Mutating a nanobody against a ChsH2 OB-fold protein

The target is a ChsH2 C-terminal OB-fold domain-containing protein from Actinomycetes.

Target sequence: MNSYPTVQRDDSSAAFYDAASRGELQLKADGSGGVWPPQASLDPGDPDVTLQPVIASGGGTLMSWSVVHQAPHPLLAGAVPYVSAVVELSEGPWLFVRLYGDVEQCAVGAKVHVRFDSTGSQDQPGEVVPVFELGAG

Starting nanobody, numbered sequentially along the chain: EVQLVESGGGLVQAGGSLRLSCAASGSLSSALMMRWYRQAPGKQRELVASIMRDGNPGYVDSVKGRFTISRDNAENTLYLQMNSLKPEDTAVYYCWDARDYSGSKSYWGQGTQVTVSS

Folding the sequences together gives this model.
Amino acid sequence: MNSYPTVQRDDSSAAFYDAASRGELQLKADGSGGVWPPQASLDPGDPDVTLQPVIASGGGTLMSWSVVHQAPHPLLAGAVPYVSAVVELSEGPWLFVRLYGDVEQCAVGAKVHVRFDSTGSQDQPGEVVPVFELGAG
Amino acid sequence: EVQLVESGGGLVQAGGSLRLSCAASGSLSSALMMRWYRQAPGKQRELVASIMRDGNPGYVDSVKGRFTISRDNAENTLYLQMNSLKPEDTAVYYCWDARDYSGSKSYWGQGTQVTVSS
Repeated sequence: MNSYPTVQRDDSSAAFYDAASRGELQLKADGSGGVWPPQASLDPGDPDVTLQPVIASGGGTLMSWSVVHQAPHPLLAGAVPYVSAVVELSEGPWLFVRLYGDVEQCAVGAKVHVRFDSTGSQDQPGEVVPVFELGAG
Repeated sequence: EVQLVESGGGLVQAGGSLRLSCAASGSLSSALMMRWYRQAPGKQRELVASIMRDGNPGYVDSVKGRFTISRDNAENTLYLQMNSLKPEDTAVYYCWDARDYSGSKSYWGQGTQVTVSS
């Protein structure tokens, strides 16, 4: 399994990474049945309304993927080859994520499920991040 | 460059019905989320109903049981069936859709007038 780069939070992402440390994928809800990605804070159709946190089921389907063979940054040189993917969560939002599993089993509509990986090292730990695996979980 | 065009508004007596349509043009993709909003004279624009790509609808309490939202994903068209109309439903009705979840690709229609006479 190729390494994931160390991740550090900022103020706007703190709640997301707190949830990830508990094994929870936090999304946002608008109260009319819509579910929004983690970084959303305001309802763009009604910007005076603050979106509220909600925990995703963790399931989804694969929409697209790309095998990355050439590291876009020297820190990722040990990570290649890796799979970047777009997944559609069962709640609706699409996420851009790292995907694990047998790449020959990638197909549009394949089931995927969230997994939570530690980043960093024992000496300098990073955040826990959500990644996805092929399979129903 | 998505354009949303509402139609079906008009004048109707209380207790009557209207069916609004909203068609997207200039786009080959389905909207991820579509909504109807309305704005009465002198009031803030308010949500009426929403529908997700999978057809899951939501309504505000004042219209539940009277209004039905639906969408045709193949034609990227949104509908609002409005029954048992009341004078309080008088407003300009706006279609809204989101093409991404950041809100940076969300679009408004120009509105269609609905007038309910007593």

All structures and changes in binding described here are computed predictions, not measurements.

The first mutant carries R35Y in the nanobody's CDR1, and predicted affinity falls. A neutral aromatic ring replaces a positive side chain, but neither version docks convincingly, so contacts cannot explain the loss. The starting sequence remains the working design.

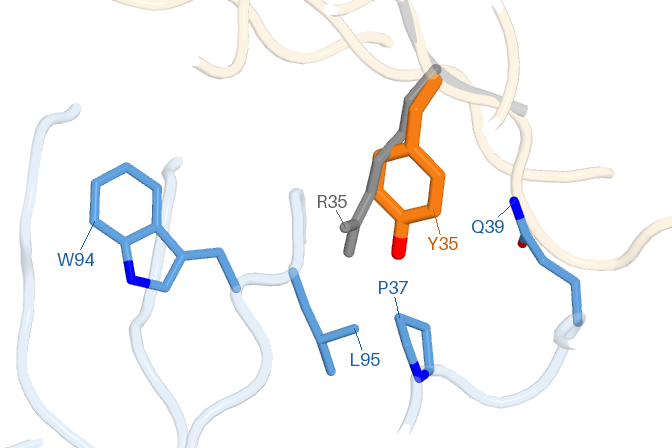
R35Y near target P37, Q39, W94 and L95, with the old binder laid onto the new pose, the old side chain gray, the new one orange and the target blue. In every panel, a dashed line is a polar contact in that particular model; only those that persist from model to model count as bonds in the text.

With S106H in CDR3, predicted affinity rises. The model now settles on a pose, with H106 against target P44. A histidine ring offers proline more surface than serine does, which may help seat the loop. This mutant becomes the working design.

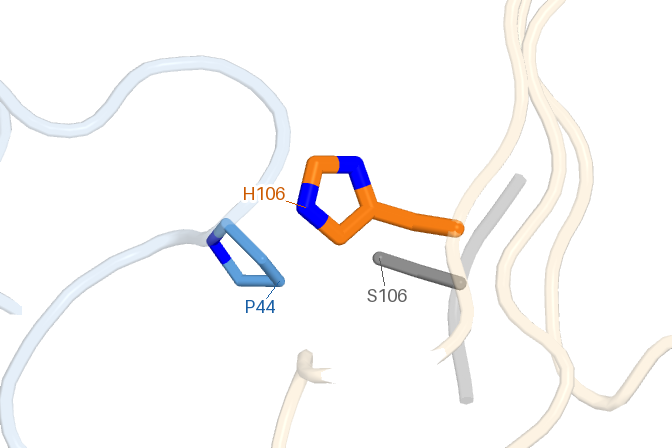
S106H with target P44.

Y101F, also in CDR3, lowers predicted affinity and leaves the pose uncertain. The binder's Y101 lies against target W36, P37 and P93 and hydrogen-bonds to the backbone of G92. Phenylalanine gives up the hydroxyl without adding any packing surface in return, a plausible reason for the loss.

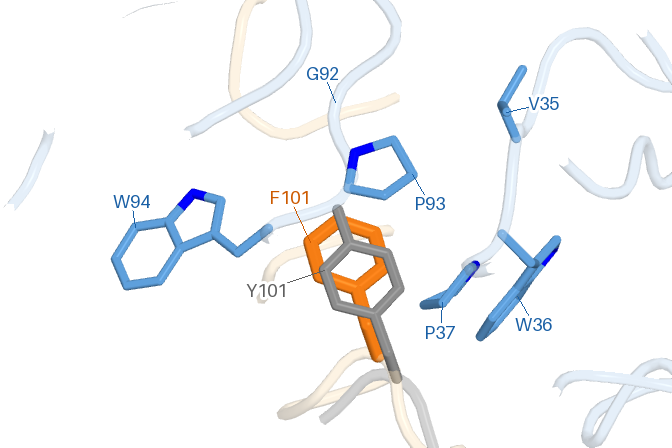
Y101F with target W36, P37, G92 and P93.

The next mutant combines Y101W and G103I in CDR3, and predicted affinity falls steeply. No reliable pose remains. Tryptophan enlarges the ring beside target W36, P37 and P93, while isoleucine adds bulk and stiffness where glycine only grazes target P44. This pair alone cannot show which mutation does the harm.

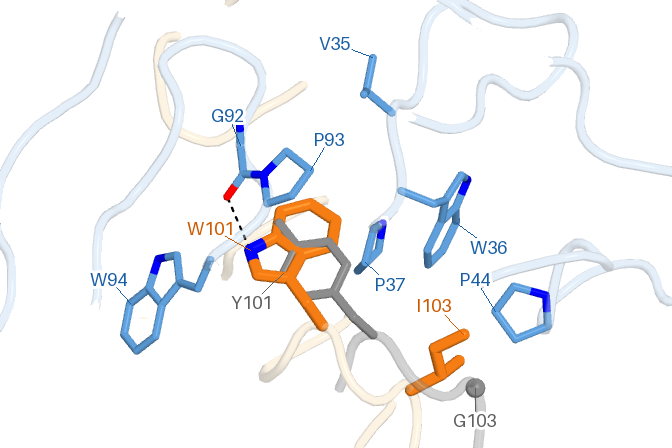
Y101W and G103I with target W36, P37, P44 and P93.

S50R in CDR2 leaves predicted affinity about level. Serine only brushes target S32, whereas arginine packs against it and hydrogen-bonds to its backbone, and binder M33 gains contact with target G34. The added contacts bring no clear benefit here, so the working design keeps S50.

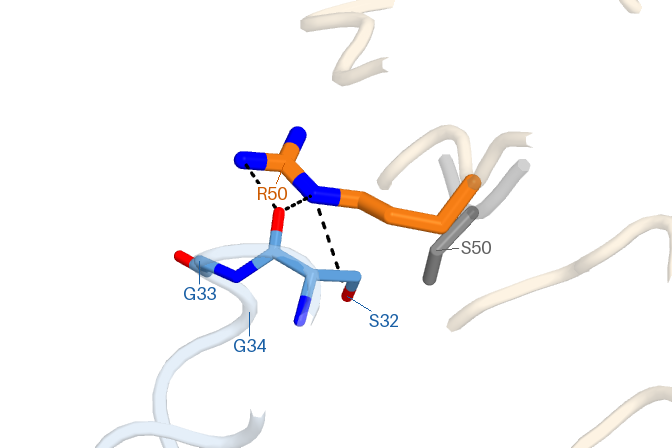
S50R with target S32, G33 and G34.

Under R35K, predicted affinity drops sharply. The binder's R35 forms salt bridges with target D30 and D43, and with lysine the complex has no dependable pose. Charge alone is apparently insufficient. Arginine's broad, flat guanidinium group can span neighboring carboxylates in a way that lysine's amine probably cannot.

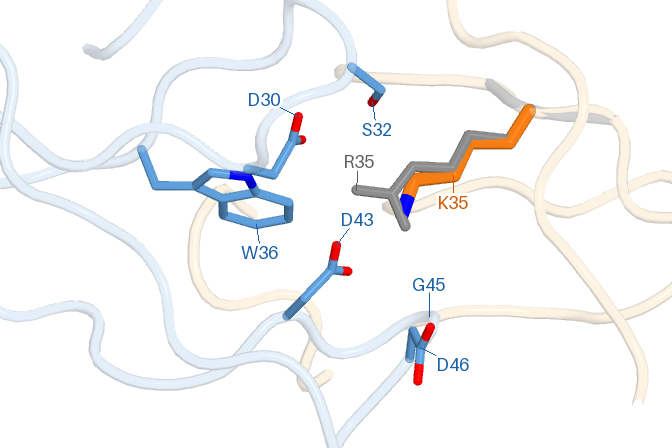
R35K laid onto the earlier design's pose, with target D30, D43 and D46.

Y101P also brings a large fall in predicted affinity, and the pose becomes unreliable. Proline removes both the aromatic surface that meets target W36, P37 and P93 and the hydrogen bond to G92. It also restricts the backbone, which may distort CDR3.

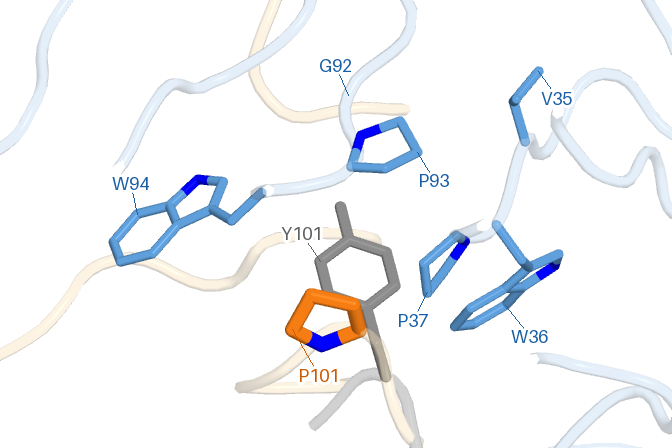
Y101P with target W36, P37, G92 and P93.

When A98R in CDR3 accompanies Y101F, predicted affinity falls, again without a settled pose. Arginine puts a long, charged side chain where alanine lightly touches target W36. Because Y101F is unfavorable by itself, the loss cannot be assigned to A98R.

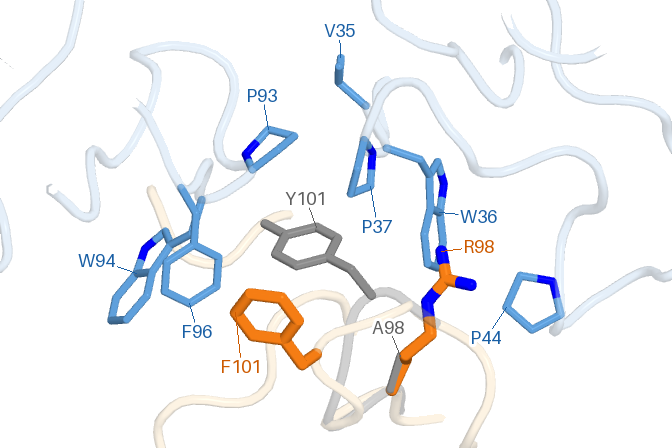
A98R and Y101F laid onto the earlier design's pose, with target W36, P37 and P93.

For Y101W alone, predicted affinity rises. Tryptophan loses tyrosine's hydrogen bond but keeps the packing on target W36, P37 and P93 and extends it to G92 and W94. Elsewhere, binder L32 meets target W94, and binder R53 forms a salt bridge with target E88. The larger ring seems to repay the lost bond, as phenylalanine could not. The result also implicates G103I in the earlier pair, by itself or in combination. Y101W joins S106H in the working design.

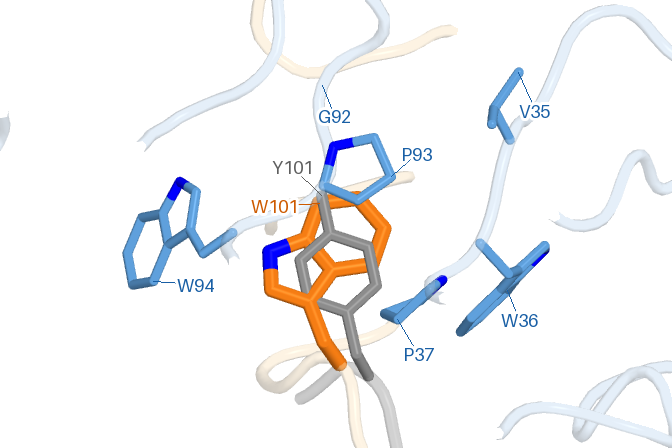
Y101W with target W36, P37, G92, P93 and W94.

With S50G, predicted affinity falls a long way. In the current working design, S50 hydrogen-bonds to both the side chain and the backbone of target S32. Glycine has no side chain to do this, and the model no longer places the binder reliably, suggesting that a polar anchor matters here.

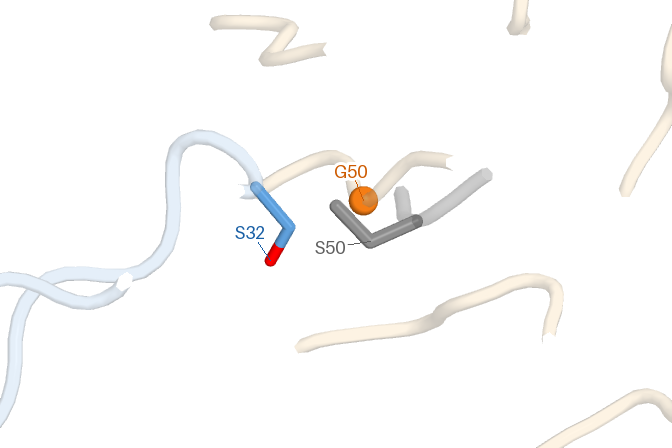
S50G with target S32.

Pairing S50R with A98V raises predicted affinity. R50 keeps the hydrogen bonds to target S32, adds one to the backbone of G33, and packs along S32 and G34. V98 rests against target W36, which alanine scarcely reached. Binder M33 and L47 gain packing on target G34 and G31, respectively, while H106 loses its contact with P44.

Arginine suits exposed backbone carbonyls, and valine suits an aromatic surface. However, S50R alone was neutral in an earlier background and A98V is not tested alone, so the gain belongs to the pair. Both enter the working design.

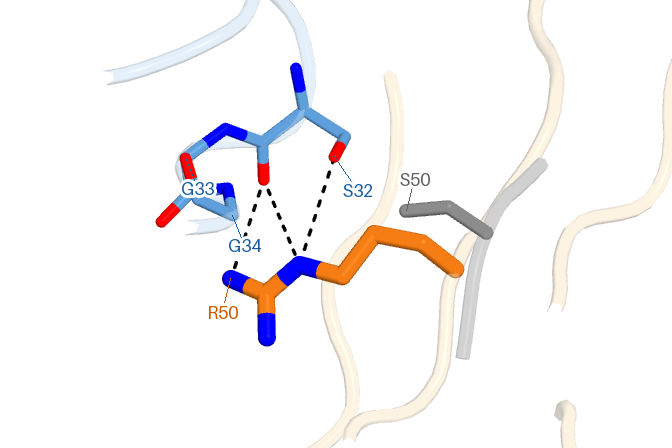
S50R with target S32, G33 and G34.

A mutant with R35S and the CDR2 mutation G58L shows a steep fall in predicted affinity and no trustworthy pose. R35 by now makes salt bridges with target D30, D43 and D46, which serine cannot replace. That loss would fit the other results at position 35, but leucine may also crowd target S32, which G58 just touches. The effects are not separated.

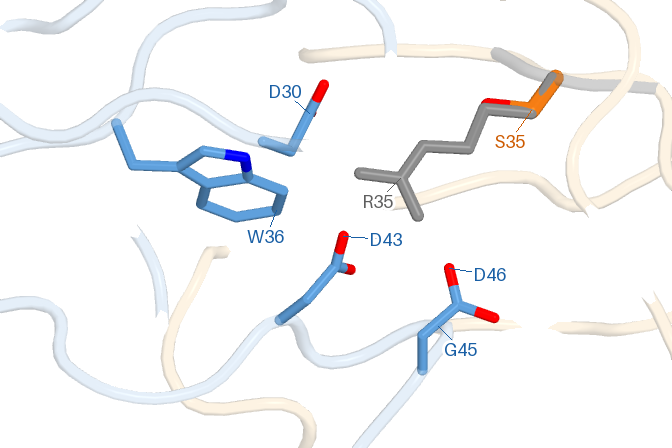
R35S laid onto the earlier design's pose, with target D30, D43 and D46.

Predicted affinity falls heavily when R50L is combined with W96Q in CDR3, and the docking becomes uncertain. Leucine cannot make arginine's hydrogen bonds to target S32 and G33. Glutamine removes the broad ring that lies against target W36, P44 and G45. Either change could account for the result.

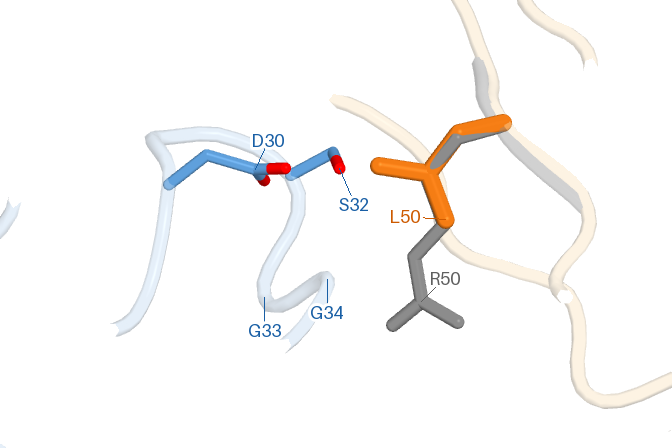
R50L laid onto the earlier design's pose, with target D30, S32, G33 and G34.

R53K in CDR2 lowers predicted affinity. Arginine forms a salt bridge with target E88, but lysine finds no stable partner, and binder L32 loses its packing on target W94. As at position 35, arginine's reach and shape seem to matter beyond its charge.

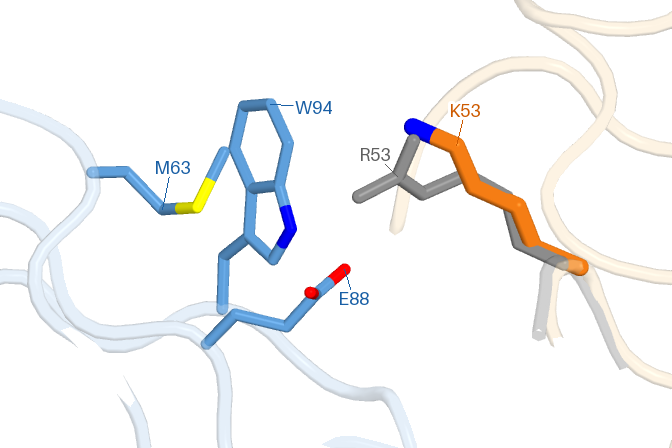
R53K with target M63, E88 and W94.

R50F produces a large fall in predicted affinity. The ring still packs on target S32 and G33, but arginine's hydrogen bonds are gone. Binder L32, L47 and W96 also lose contact with target W94, G31 and W36, respectively. A rigid, nonpolar group at this polar turn appears to unsettle the wider interface.

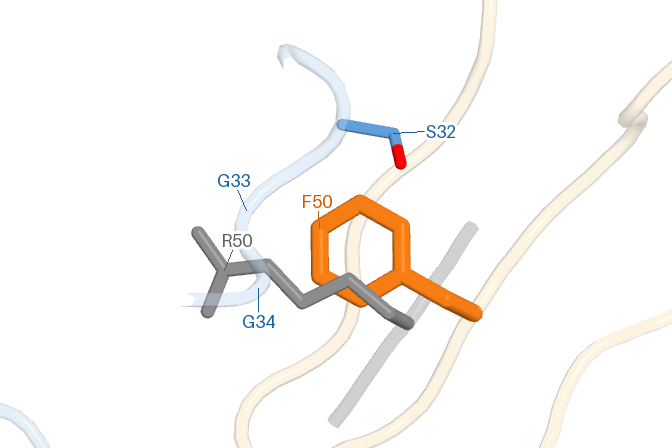
R50F with target S32, G33 and G34.

With R50L alone, predicted affinity again falls sharply, and no convincing pose is found. Leucine offers no side-chain hydrogen bonds to target S32 or G33, the same shortcoming as glycine and phenylalanine. This mutation is enough for a large loss without W96Q, whose own effect remains unknown.

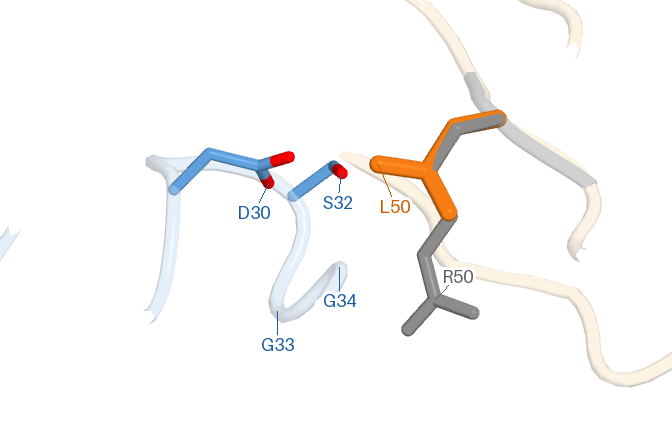
R50L laid onto the earlier design's pose, with target D30, S32, G33 and G34.

The best design overall carries S50R, A98V, Y101W and S106H. Its predicted affinity is far above that of the starting nanobody, although the modelled interface is only moderately certain.

Final sequence: EVQLVESGGGLVQAGGSLRLSCAASGSLSSALMMRWYRQAPGKQRELVARIMRDGNPGYVDSVKGRFTISRDNAENTLYLQMNSLKPEDTAVYYCWDVRDWSGSKHYWGQGTQVTVSS

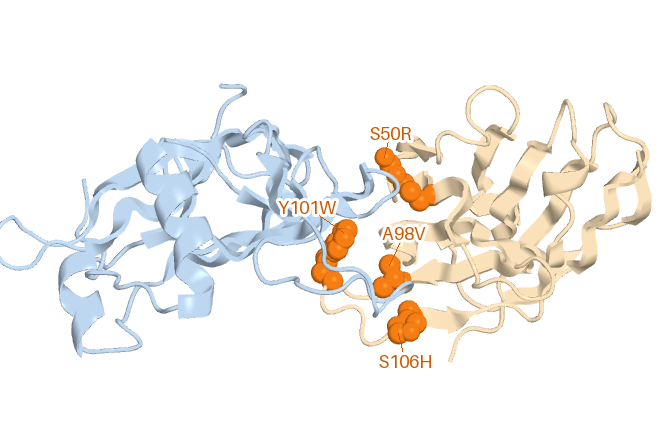
The whole final complex, with the target pale blue, the binder pale orange and the side chains that differ from the start as orange spheres.

The predictions favor a binder that combines arginine anchors with broad nonpolar packing. Arginine is preferred at binder position 35, facing target D30, D43 and D46, and at position 53, facing E88. Position 50 needs a hydrogen-bonding side chain for the target's S32–G34 turn. Serine serves, and arginine paired with V98 does better.

The target surface formed by W36, P37 and G92–W94 favors a large aromatic residue at binder position 101, with tryptophan the best of those tried. Binder L32, M33, W96 and V98 add packing around target W36 and W94. Framework Y37 and W108 meet target G45, Y37 also hydrogen-bonds to D46, and L47 covers G31 and S32, though these framework residues are untested. Histidine is favored over serine at 106, even though its contact with target P44 does not persist.

The predictions argue against lysine in place of R35 or R53, tyrosine at 35, glycine or nonpolar side chains at 50, and phenylalanine or proline at 101. Isoleucine at 103 is also disfavored, at least alongside W101.